# Reading an antibody interface against a Thermus DUF6883 protein, swap by swap

The target, a DUF6883 domain-containing protein from Thermus (possibly one domain of it): MALGFSPEAPEALEEALLRHTEEAEEVARRPGFLGQGLVLVLRGPLRGPRREVLLQSVWYLEEEGAAARLVTAYPWRGR

The starting antibody Fv: VH: QVQLVQSGAEVKKPGSSVKVSCKASGGTFGYFTVSWVRQAPGQGLEWMGGIFPDSGKTNYAQKFQGRVTITADESSAYMELSSLRSEDTAVYYCATPAGINLNYVFKYWGQGTLVTVSS VL: DIQMTQSPSTLSASVGDRVTITCRASQNINNNLAWYQQKPGKAPNLLIYKASILATGVPSRFSGSGSGTEFTLTISSLQPDDLATYYCQQDYDGVTFGQGTKVEVK

Predicted starting complex, target first:
């Protein structure tokens, strides 16, 4: 999907993902890999330089309060 | 989206304790921390501490370590401050984060609770 | 504790003016800096986080810049609604706020 992000300037995507997490809603929460940590599923806009999409993103935390790492993300198409 | 509703104003004597509550309206706090920030009349903002409601893990500002106790359940958080002095007169706010990885960036705030400490 | 020092303490400006408020950290905090607006009798309102990211619903006349130890909040064209006290806040190590900058509209 052509959102306009450049691999040469990854900070723009990082900033857009932070805004996504601020705007998004938590749609699921479950235990992480082998029962360790926490997986959070968020859904909300991801705003690129050219356009925005409704994004579902999956985040992993080793423990409550730890830095969350993005596991996967994909456009959400509700019907 | 999150609304935080705090308990009402209190008047306390020096040496006593106060417990202020904060309720997440229409739901739970979710994953996020709940922090407590106070503001004395005419003064700036001062972070007191916070809690992760699921684990009960707390962090306290050094200034309040030993006098503050923060507790929580799924939809309510509580801040208790002991050994009150007149300089503890302030508005006490609860606050919750802007998002994941933004645990101490405060987007949602309660309405504030005035605690007055006087003899 | 990381000390946050704002300047000026008070400023007066006319509607339409460009307003700049600075915040200095006593040590490097990378970009872990937020800005808040507080009107009398109200809770603070988040404006900027991570030094430069505009929070949802905040007017585009607000912007933030800086990293390390020196940060700036800019209001590109001051409006009457911008009468408030502004606070910077770090979350690099613990949480501390600046002492505030009161903005008055002439």
């Amino acid at each position: 999907m052509a959102l306009g992000f450049s691999p040469e300037a990854p900070e723009a995507l990082e900033e857009a993902l932070l805004r996504h997490t601020e705007e998004a809603e938590e749609v699921a929460r479950r235990p992480g890999f082998l029962g360790q940590g926490l997986v959070l599923v968020l859904r909300g806009p991801l705003r690129g330089p050219r356009r925005e999409v409704l994004l579902q993103s999956v985040w992993y935390l080793e423990e409550e309060g730890a830095a969350a790492r993005l596991v996967t993300a994909y456009p959400w198409r509700g019907r | 989206q999150v609304q935080l509703v705090q308990s009402g104003a209190e008047v306390k004597k020096p040496g006593s304790s106060v417990k202020v509550s904060c309720k997440a309206s229409g739901g739970t706090f979710g994953y996020f921390t709940v922090s407590w920030v106070r503001q004395a009349p005419g003064q700036g903002l001062e972070w007191m501490g916070g809690i992760f409601p699921d684990s009960g893990k707390t962090n306290y500002a050094q200034k309040f370590q030993g006098r503050v106790t923060i507790t929580a359940d799924e939809s309510s958080a509580y801040m208790e401050l002991s050994s009150l002095r007149s300089e503890d007169t302030a508005v006490y706010y609860c606050a919750t984060p802007a998002g994941i990885n933004l645990n101490y960036v405060f987007k949602y705030w309660g309405q504030g609770t005035l605690v007055t400490v006087s003899s | 504790d990381i000390q946050m020092t704002q300047s000026p303490s008070t400023l007066s400006a006319s509607v339409g003016d460009r307003v700049t408020i600075t915040c200095r950290a006593s040590q490097n905090i990378n970009n872990n800096l937020a800005w808040y607006q507080q009107k009398p009798g109200k809770a603070p309102n988040l404006l900027i986080y991570k030094a430069s990211i505009l929070a949802t619903g905040v007017p585009s006349r607000f912007s933030g810049s800086g990293s390390g130890t020196e940060f700036t909040l800019t209001i590109s064209s001051l409006q009457p609604d911008d009468l408030a006290t502004y606070y910077c806040q770090q979350d690099y190590d613990g949480v501390t706020f600046g002492q505030g900058t009161k903005v008055e509209v002439k």

The site combines a helical stretch (Glu15 to Glu23), strands bearing Arg29, Leu38, Leu40, Trp59 and Leu61, and an acidic loop running from Glu62 to Ala68. Binder residues are labelled HC (heavy chain) or LC (light chain) and numbered sequentially along each chain; unlabelled residues are the target's.

Every structure and binding effect here is computed, with none measured. Each step tests several swaps together on the incumbent, the best design so far.

## 1. HC I100G + N101W and LC Y49N + L54K

Relative to the starting design, these swaps make the predicted interaction far weaker. In CDR-H3, HC Ile100 rests on Thr21, Trp59 and Ala68, while HC Asn101 hydrogen-bonds to the Ala68 backbone. Glycine probably leaves a cavity, and tryptophan may crowd the loop. The ring of LC Tyr49, which lies against Glu22, goes too. No reliable binding geometry emerges.

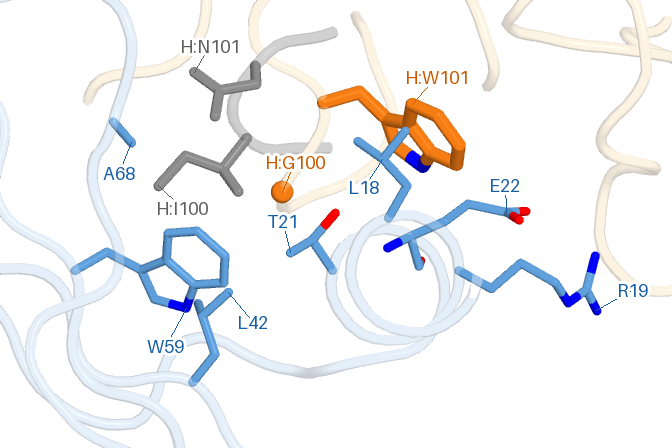
HC N101W + I100G overlaid on the earlier pose near Thr21, Trp59 and Ala68, with old side chains gray, new ones orange and target residues blue. Dashes in these pictures mark polar contacts in a single prediction; the text goes by what most predictions agree on, which may be fewer bonds.

## 2. HC F52D + I100L + L102A and LC Y49F

This form is predicted to grip the target much less tightly, and its placement is uncertain. HC Phe52 lies against Glu64 and Gly65, where aspartate would likely be repelled. Alanine shortens the reach of HC Leu102 toward Leu18, and phenylalanine lacks the hydroxyl that LC Tyr49 offers Glu22.

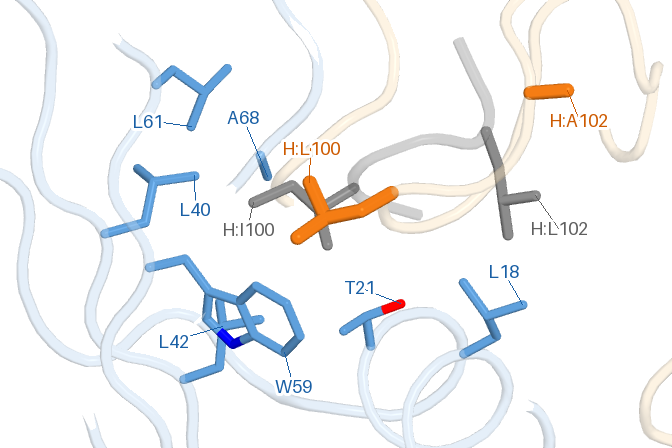
HC I100L + L102A among Leu18, Thr21, Trp59 and Ala68.

## 3. HC L102Y and LC I53D + A55N

Were the binder to take on these swaps, the expected result would be a large loss of binding. LC Ile53 in CDR-L2 covers Glu15, Leu18 and Arg19. Aspartate might pair with Arg19, but would put charge beside a leucine and a glutamate. HC Leu102, also on Leu18, gains bulk. Without a trustworthy pose, the cause stays open.

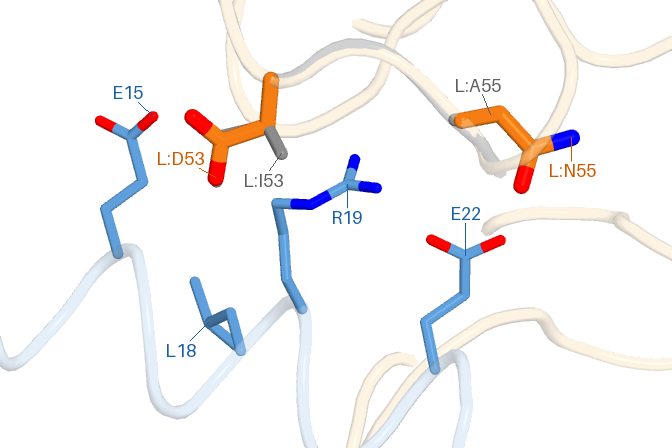
LC I53D + A55N overlaid on the earlier pose beside Glu15, Leu18, Arg19 and Glu22.

## 4. HC D54Y + K107Y and LC T56D

A quick pass suggests this set badly hurts predicted binding, leaving no dependable pose. It removes two salt bridges, HC Asp54 to Arg29 and HC Lys107 to Glu22. LC Thr56, which hydrogen-bonds to Glu22 and Glu23, becomes an acid that both would probably repel.

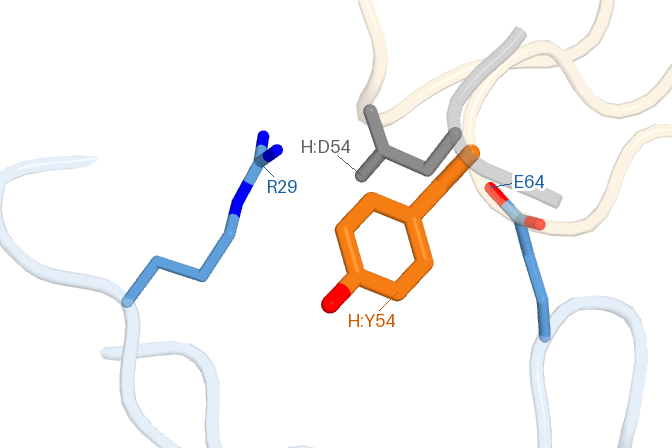
HC D54Y overlaid on the earlier pose near Arg29 and Glu64.

## 5. HC P53N + A98R + L102H

Relative to the incumbent, the modelled interaction is far weaker and has no clear geometry. HC Pro53 and HC Ala98 only graze the target. Arginine near Glu22 looks attractive but may not fit, while histidine offers Leu18 a more polar partner than HC Leu102 does.

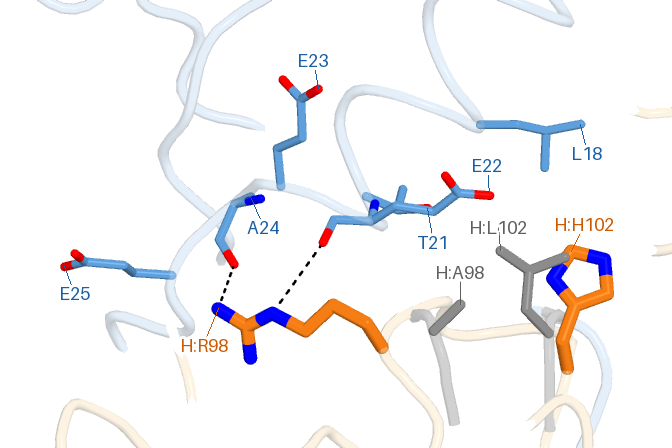
HC A98R + L102H near Leu18, Thr21, Glu22 and Glu23.

## 6. HC G30D + P53Y + D54P and LC A55T

Should these swaps be adopted, the target is predicted to be held more tightly, so this variant becomes the incumbent. In CDR-H2, HC Tyr53 now hydrogen-bonds to Arg29. HC Pro54 gives up the aspartate's salt bridge but meets Leu38 and removes a negative charge near Glu64, plausibly a good trade. HC Asp30 and LC Thr55 remain peripheral.

Arg29 also gains contacts with HC Phe29 and HC Phe32, although HC Ser55 loses a hydrogen bond to Glu64 and LC Tyr49 one to Glu22. No single swap can claim the improvement.

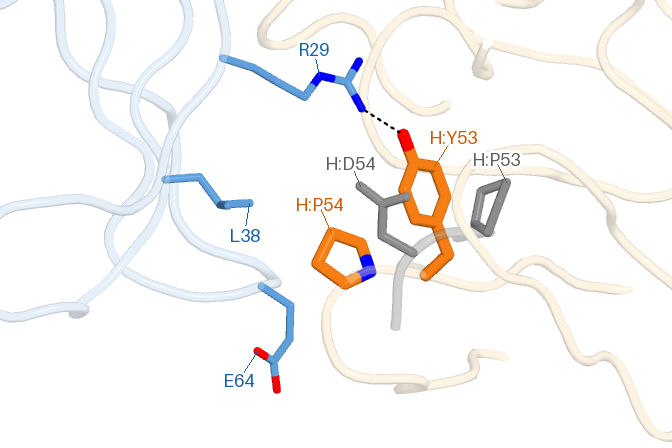
HC D54P + P53Y with Arg29, Leu38 and Glu64.

## 7. HC A98F + I100L + L102F and LC T56I

What this variant does to predicted binding is reduce it sharply. HC Ile100 sits among Thr21, Leu40, Trp59 and Ala68, where even leucine's different branching may matter. Two added rings could crowd CDR-H3, and isoleucine lacks the hydroxyl LC Thr56 presents to the glutamates. The complex is too uncertain to separate these possibilities.

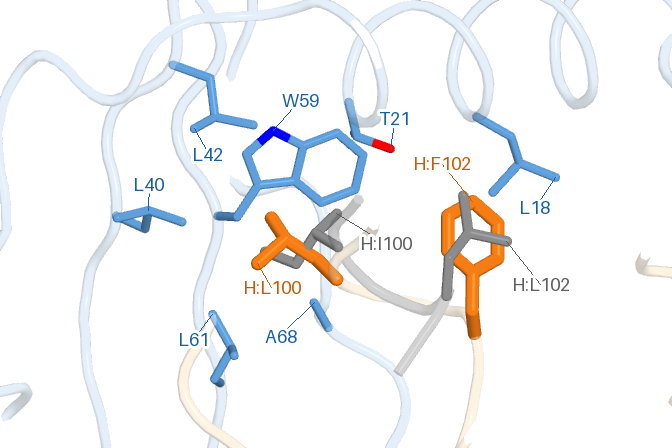
HC I100L + L102F among Leu18, Thr21, Leu40 and Trp59.

## 8. HC F29I + D30W + K57F + G99H

This form is expected to grip far less tightly, despite new contacts. HC His99 reaches Leu18 and hydrogen-bonds to Glu22, HC Trp30 leans on Arg29, and HC Phe57 lies against Glu64 as the lysine did. However, Arg29 loses its hydrogen bonds to HC positions 29 and 53, and HC Pro54 leaves Leu38. Those losses may outweigh the gains.

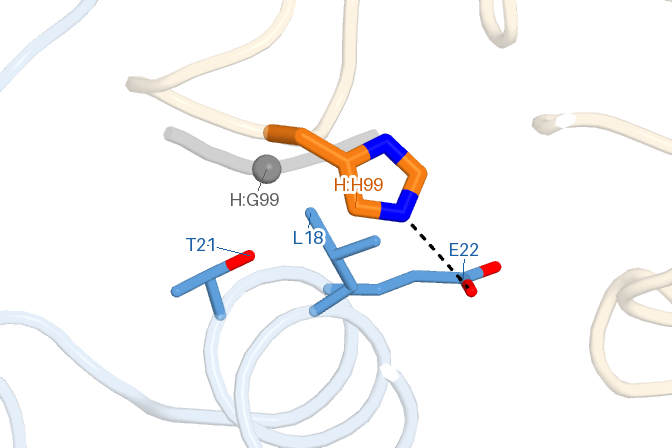
HC G99H beside Leu18, Thr21 and Glu22.

## 9. HC Y31M + F32R + N101K and LC T55F

Taking on these swaps would bring a steep predicted loss of binding. HC Phe32 in CDR-H1 covers Arg29, Leu38, Leu40 and Leu61; arginine, perhaps ill-suited to that greasy, positive patch, makes no lasting contact. The binder shifts, with HC Met31 moving toward Leu61 and Glu63, HC Lys101 toward Leu18 and Trp59, and LC Phe55 onto Glu23. Both hydrogen bonds gained at Arg29 in step 6 disappear.

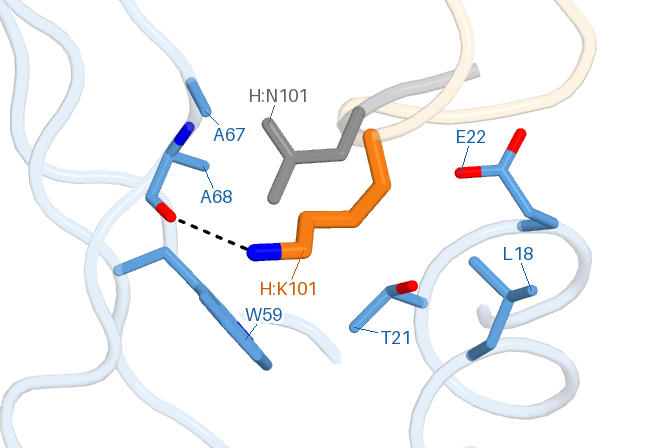
HC N101K among Leu18, Thr21, Glu22, Trp59 and Ala68.

## 10. HC Y53Q + I100W and LC Y49K

At a glance, this set seems very damaging to predicted binding, and no credible pose forms. Tryptophan may be too large for the niche of HC Ile100. HC Tyr53 at Arg29 and LC Tyr49 at Glu22 both lose their rings, and lysine's favorable charge does not rescue the combination.

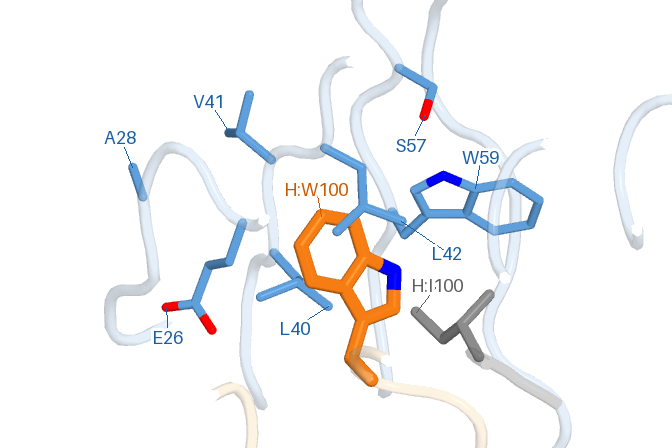
HC I100W overlaid on the earlier pose near Leu40, Leu42 and Trp59.

## 11. HC F29Y + Y31W + S55G + L102Y

Against the incumbent, these swaps make the computed interaction much weaker. HC Tyr31 touches Leu40 and hydrogen-bonds to the Thr21 backbone, which tryptophan may not reproduce. Tyrosine again replaces HC Leu102 at Leu18, and glycine may loosen CDR-H2. With the binder's position unresolved, these remain guesses.

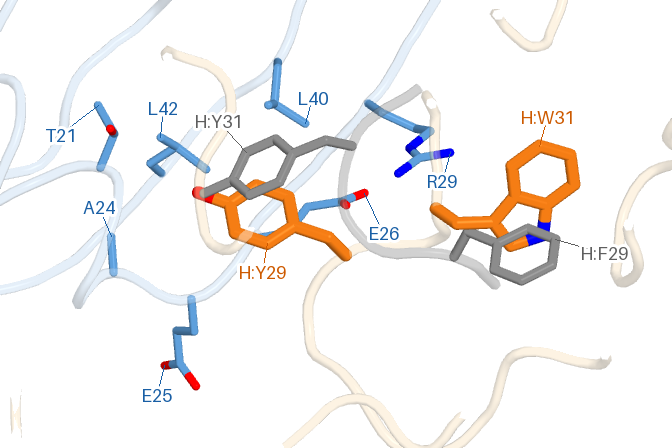
HC F29Y + Y31W overlaid on the earlier pose near Thr21, Arg29 and Leu40.

## 12. HC Y31W + I100S + K107N and LC Y49L

Should these be adopted, the target is expected to be held far more weakly, in no well-defined orientation. Serine strips the hydrophobic bulk from HC Ile100. Glu22 is denied both the charge of HC Lys107 and the ring of LC Tyr49, so two anchors are probably weakened together.

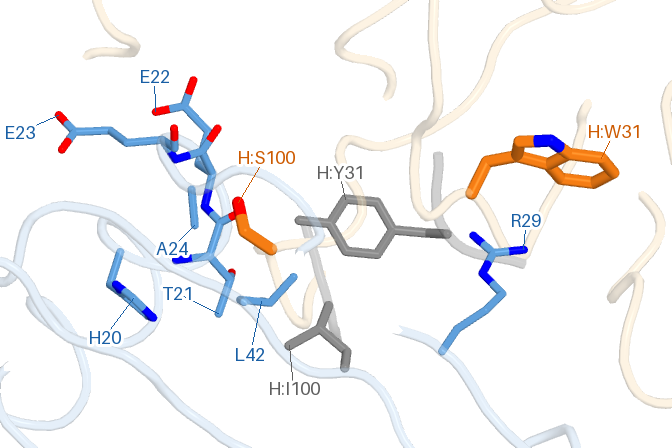
HC I100S + Y31W overlaid on the earlier pose near Thr21, Glu22 and Arg29.

## 13. HC F32V + F52Y + L102M

What this variant does to predicted binding is improve it, and it takes over as the incumbent. HC Tyr52 keeps a ring against Glu64 and adds a hydrogen bond to the Glu62 backbone, a way to engage an acidic loop without charge. Flexible HC Met102 preserves the Leu18 contact.

HC Val32 gives up the phenylalanine's contacts, and HC Phe29 loses its bond to Arg29. Meanwhile HC Tyr31 leaves Thr21 and Leu40 for Leu38 and a hydrogen bond to the Gly37 backbone. The smaller valine may permit that move, though the credit belongs to the set.

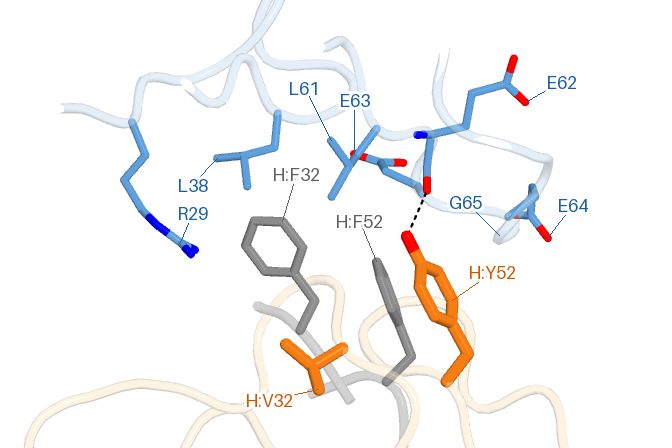
HC F52Y + F32V near Leu38, Leu61, Glu62, Glu64 and Gly65.

## 14. HC Y52F + P54D + N101K + M102V

This form is predicted to grip much less tightly. HC Asp54 restores the Arg29 salt bridge, and HC Lys101 spreads across Leu18, Thr21 and Trp59. But HC Phe52 lacks the bond to Glu62, HC Val102 seems too short to hold Leu18, and HC Tyr31 leaves Gly37. The recovered salt bridge apparently cannot compensate.

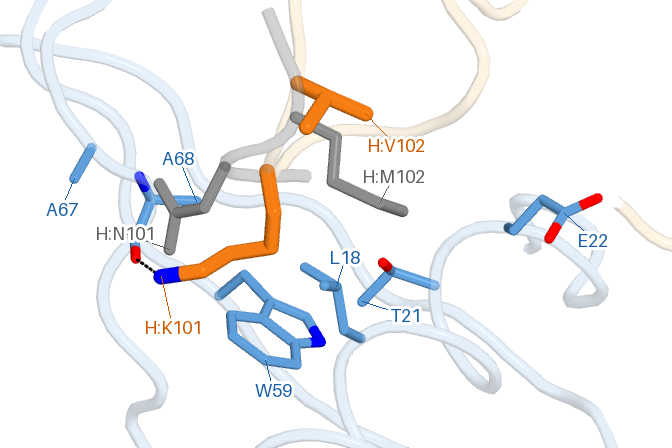
HC N101K + M102V near Leu18, Thr21, Trp59 and Ala68.

## 15. HC A98K + G99N + I100P and LC I53Y

With these swaps, the modelled result would be a major loss of binding. HC Lys98 bonds to the backbone of Glu22 and Ala24, HC Asn99 touches Thr21, and LC Tyr53 adds Leu18. Yet HC Pro100, which has no backbone NH, loses the Thr21 hydrogen bond and trades Trp59 for Leu42. HC Tyr31 also leaves Gly37 and Leu38, suggesting a costly disturbance beyond CDR-H3.

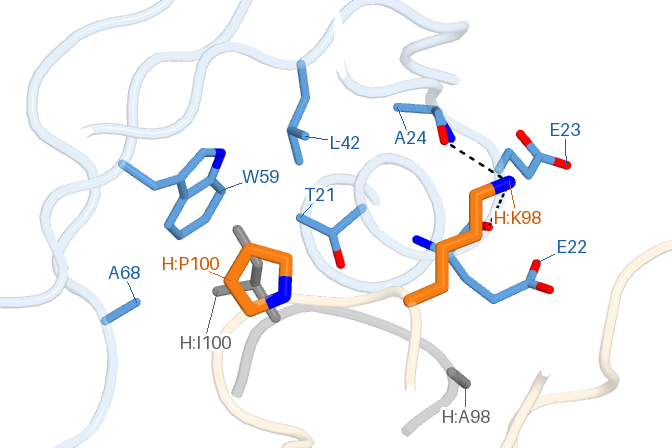
HC I100P + A98K among Thr21, Glu22, Ala24, Leu42 and Trp59.

## 16. HC K107I and LC I53T + T55H

A first look says this set severely hurts predicted binding; no convincing complex appears. Isoleucine cannot replace the salt bridge from HC Lys107 to Glu22. Threonine offers Glu15 and Arg19 less surface than LC Ile53, and histidine adds bulk where LC Thr55 just brushes Glu22.

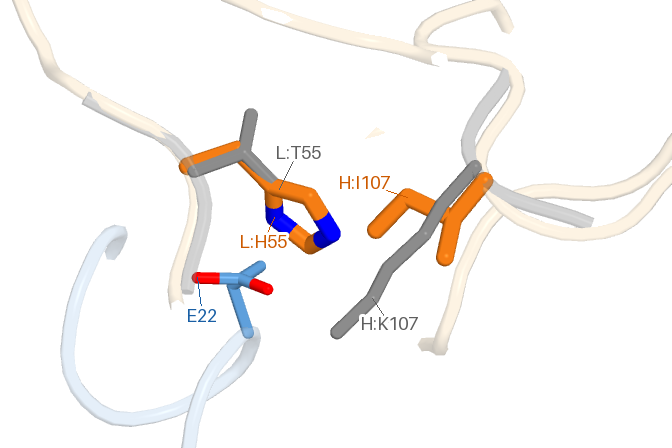
HC K107I and LC T55H overlaid on the earlier pose beside Glu22.

## 17. HC D30K + Y52D + P54E

Relative to the incumbent, the predicted interaction is far weaker, with no settled pose. HC Tyr52 and HC Pro54 lie against Glu62, Glu63 and Glu64, so two acids there probably meet repulsion, besides costing the tyrosine's contacts. HC Lys30 also brings positive charge near Arg29.

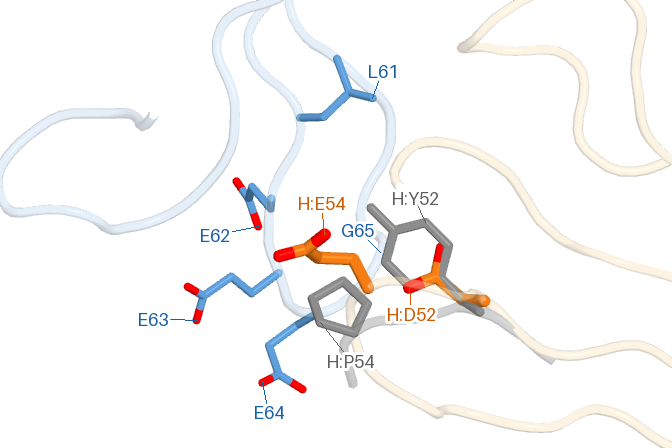
HC Y52D + P54E overlaid on the earlier pose along Glu62, Glu63, Glu64 and Gly65.

## The resulting design

The best design is that of step 13, carrying HC G30D + F32V + F52Y + P53Y + D54P + L102M and LC A55T. It is predicted to bind better than the start, with moderate confidence in its interface.

Its sequence: VH: QVQLVQSGAEVKKPGSSVKVSCKASGGTFDYVTVSWVRQAPGQGLEWMGGIYYPSGKTNYAQKFQGRVTITADESSAYMELSSLRSEDTAVYYCATPAGINMNYVFKYWGQGTLVTVSS VL: DIQMTQSPSTLSASVGDRVTITCRASQNINNNLAWYQQKPGKAPNLLIYKASILTTGVPSRFSGSGSGTEFTLTISSLQPDDLATYYCQQDYDGVTFGQGTKVEVK

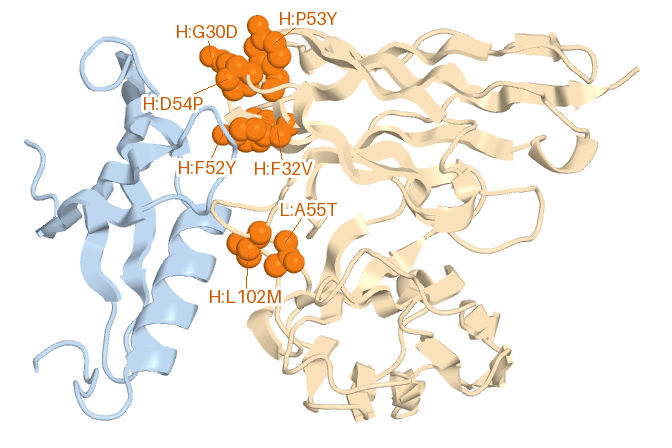
The whole final complex, with the target pale blue, the binder pale orange and side chains that differ from the start as orange spheres.

## What this target wants

Because swaps always come in groups, these preferences are inferences. In CDR-H3, the predictions favor HC Ile100 against Thr21 and Trp59, HC Asn101 bonding to the Ala68 backbone, and leucine or methionine at HC 102 to reach Leu18. Around Glu22 and Glu23, they favor the positive charge of HC Lys107 and the hydroxyls of LC Tyr49 and LC Thr56, with hydrophobic LC Ile53 further along the helix.

On the loop side, they favor neutral residues: HC Tyr31 and HC Tyr52 bonding to the backbone of Gly37 and Glu62, and HC Pro54 against Glu63. They argue against acids facing the glutamates, against replacing HC Ile100 or HC Lys107, against rings or short side chains at HC 102, and against adding contacts at the expense of established ones.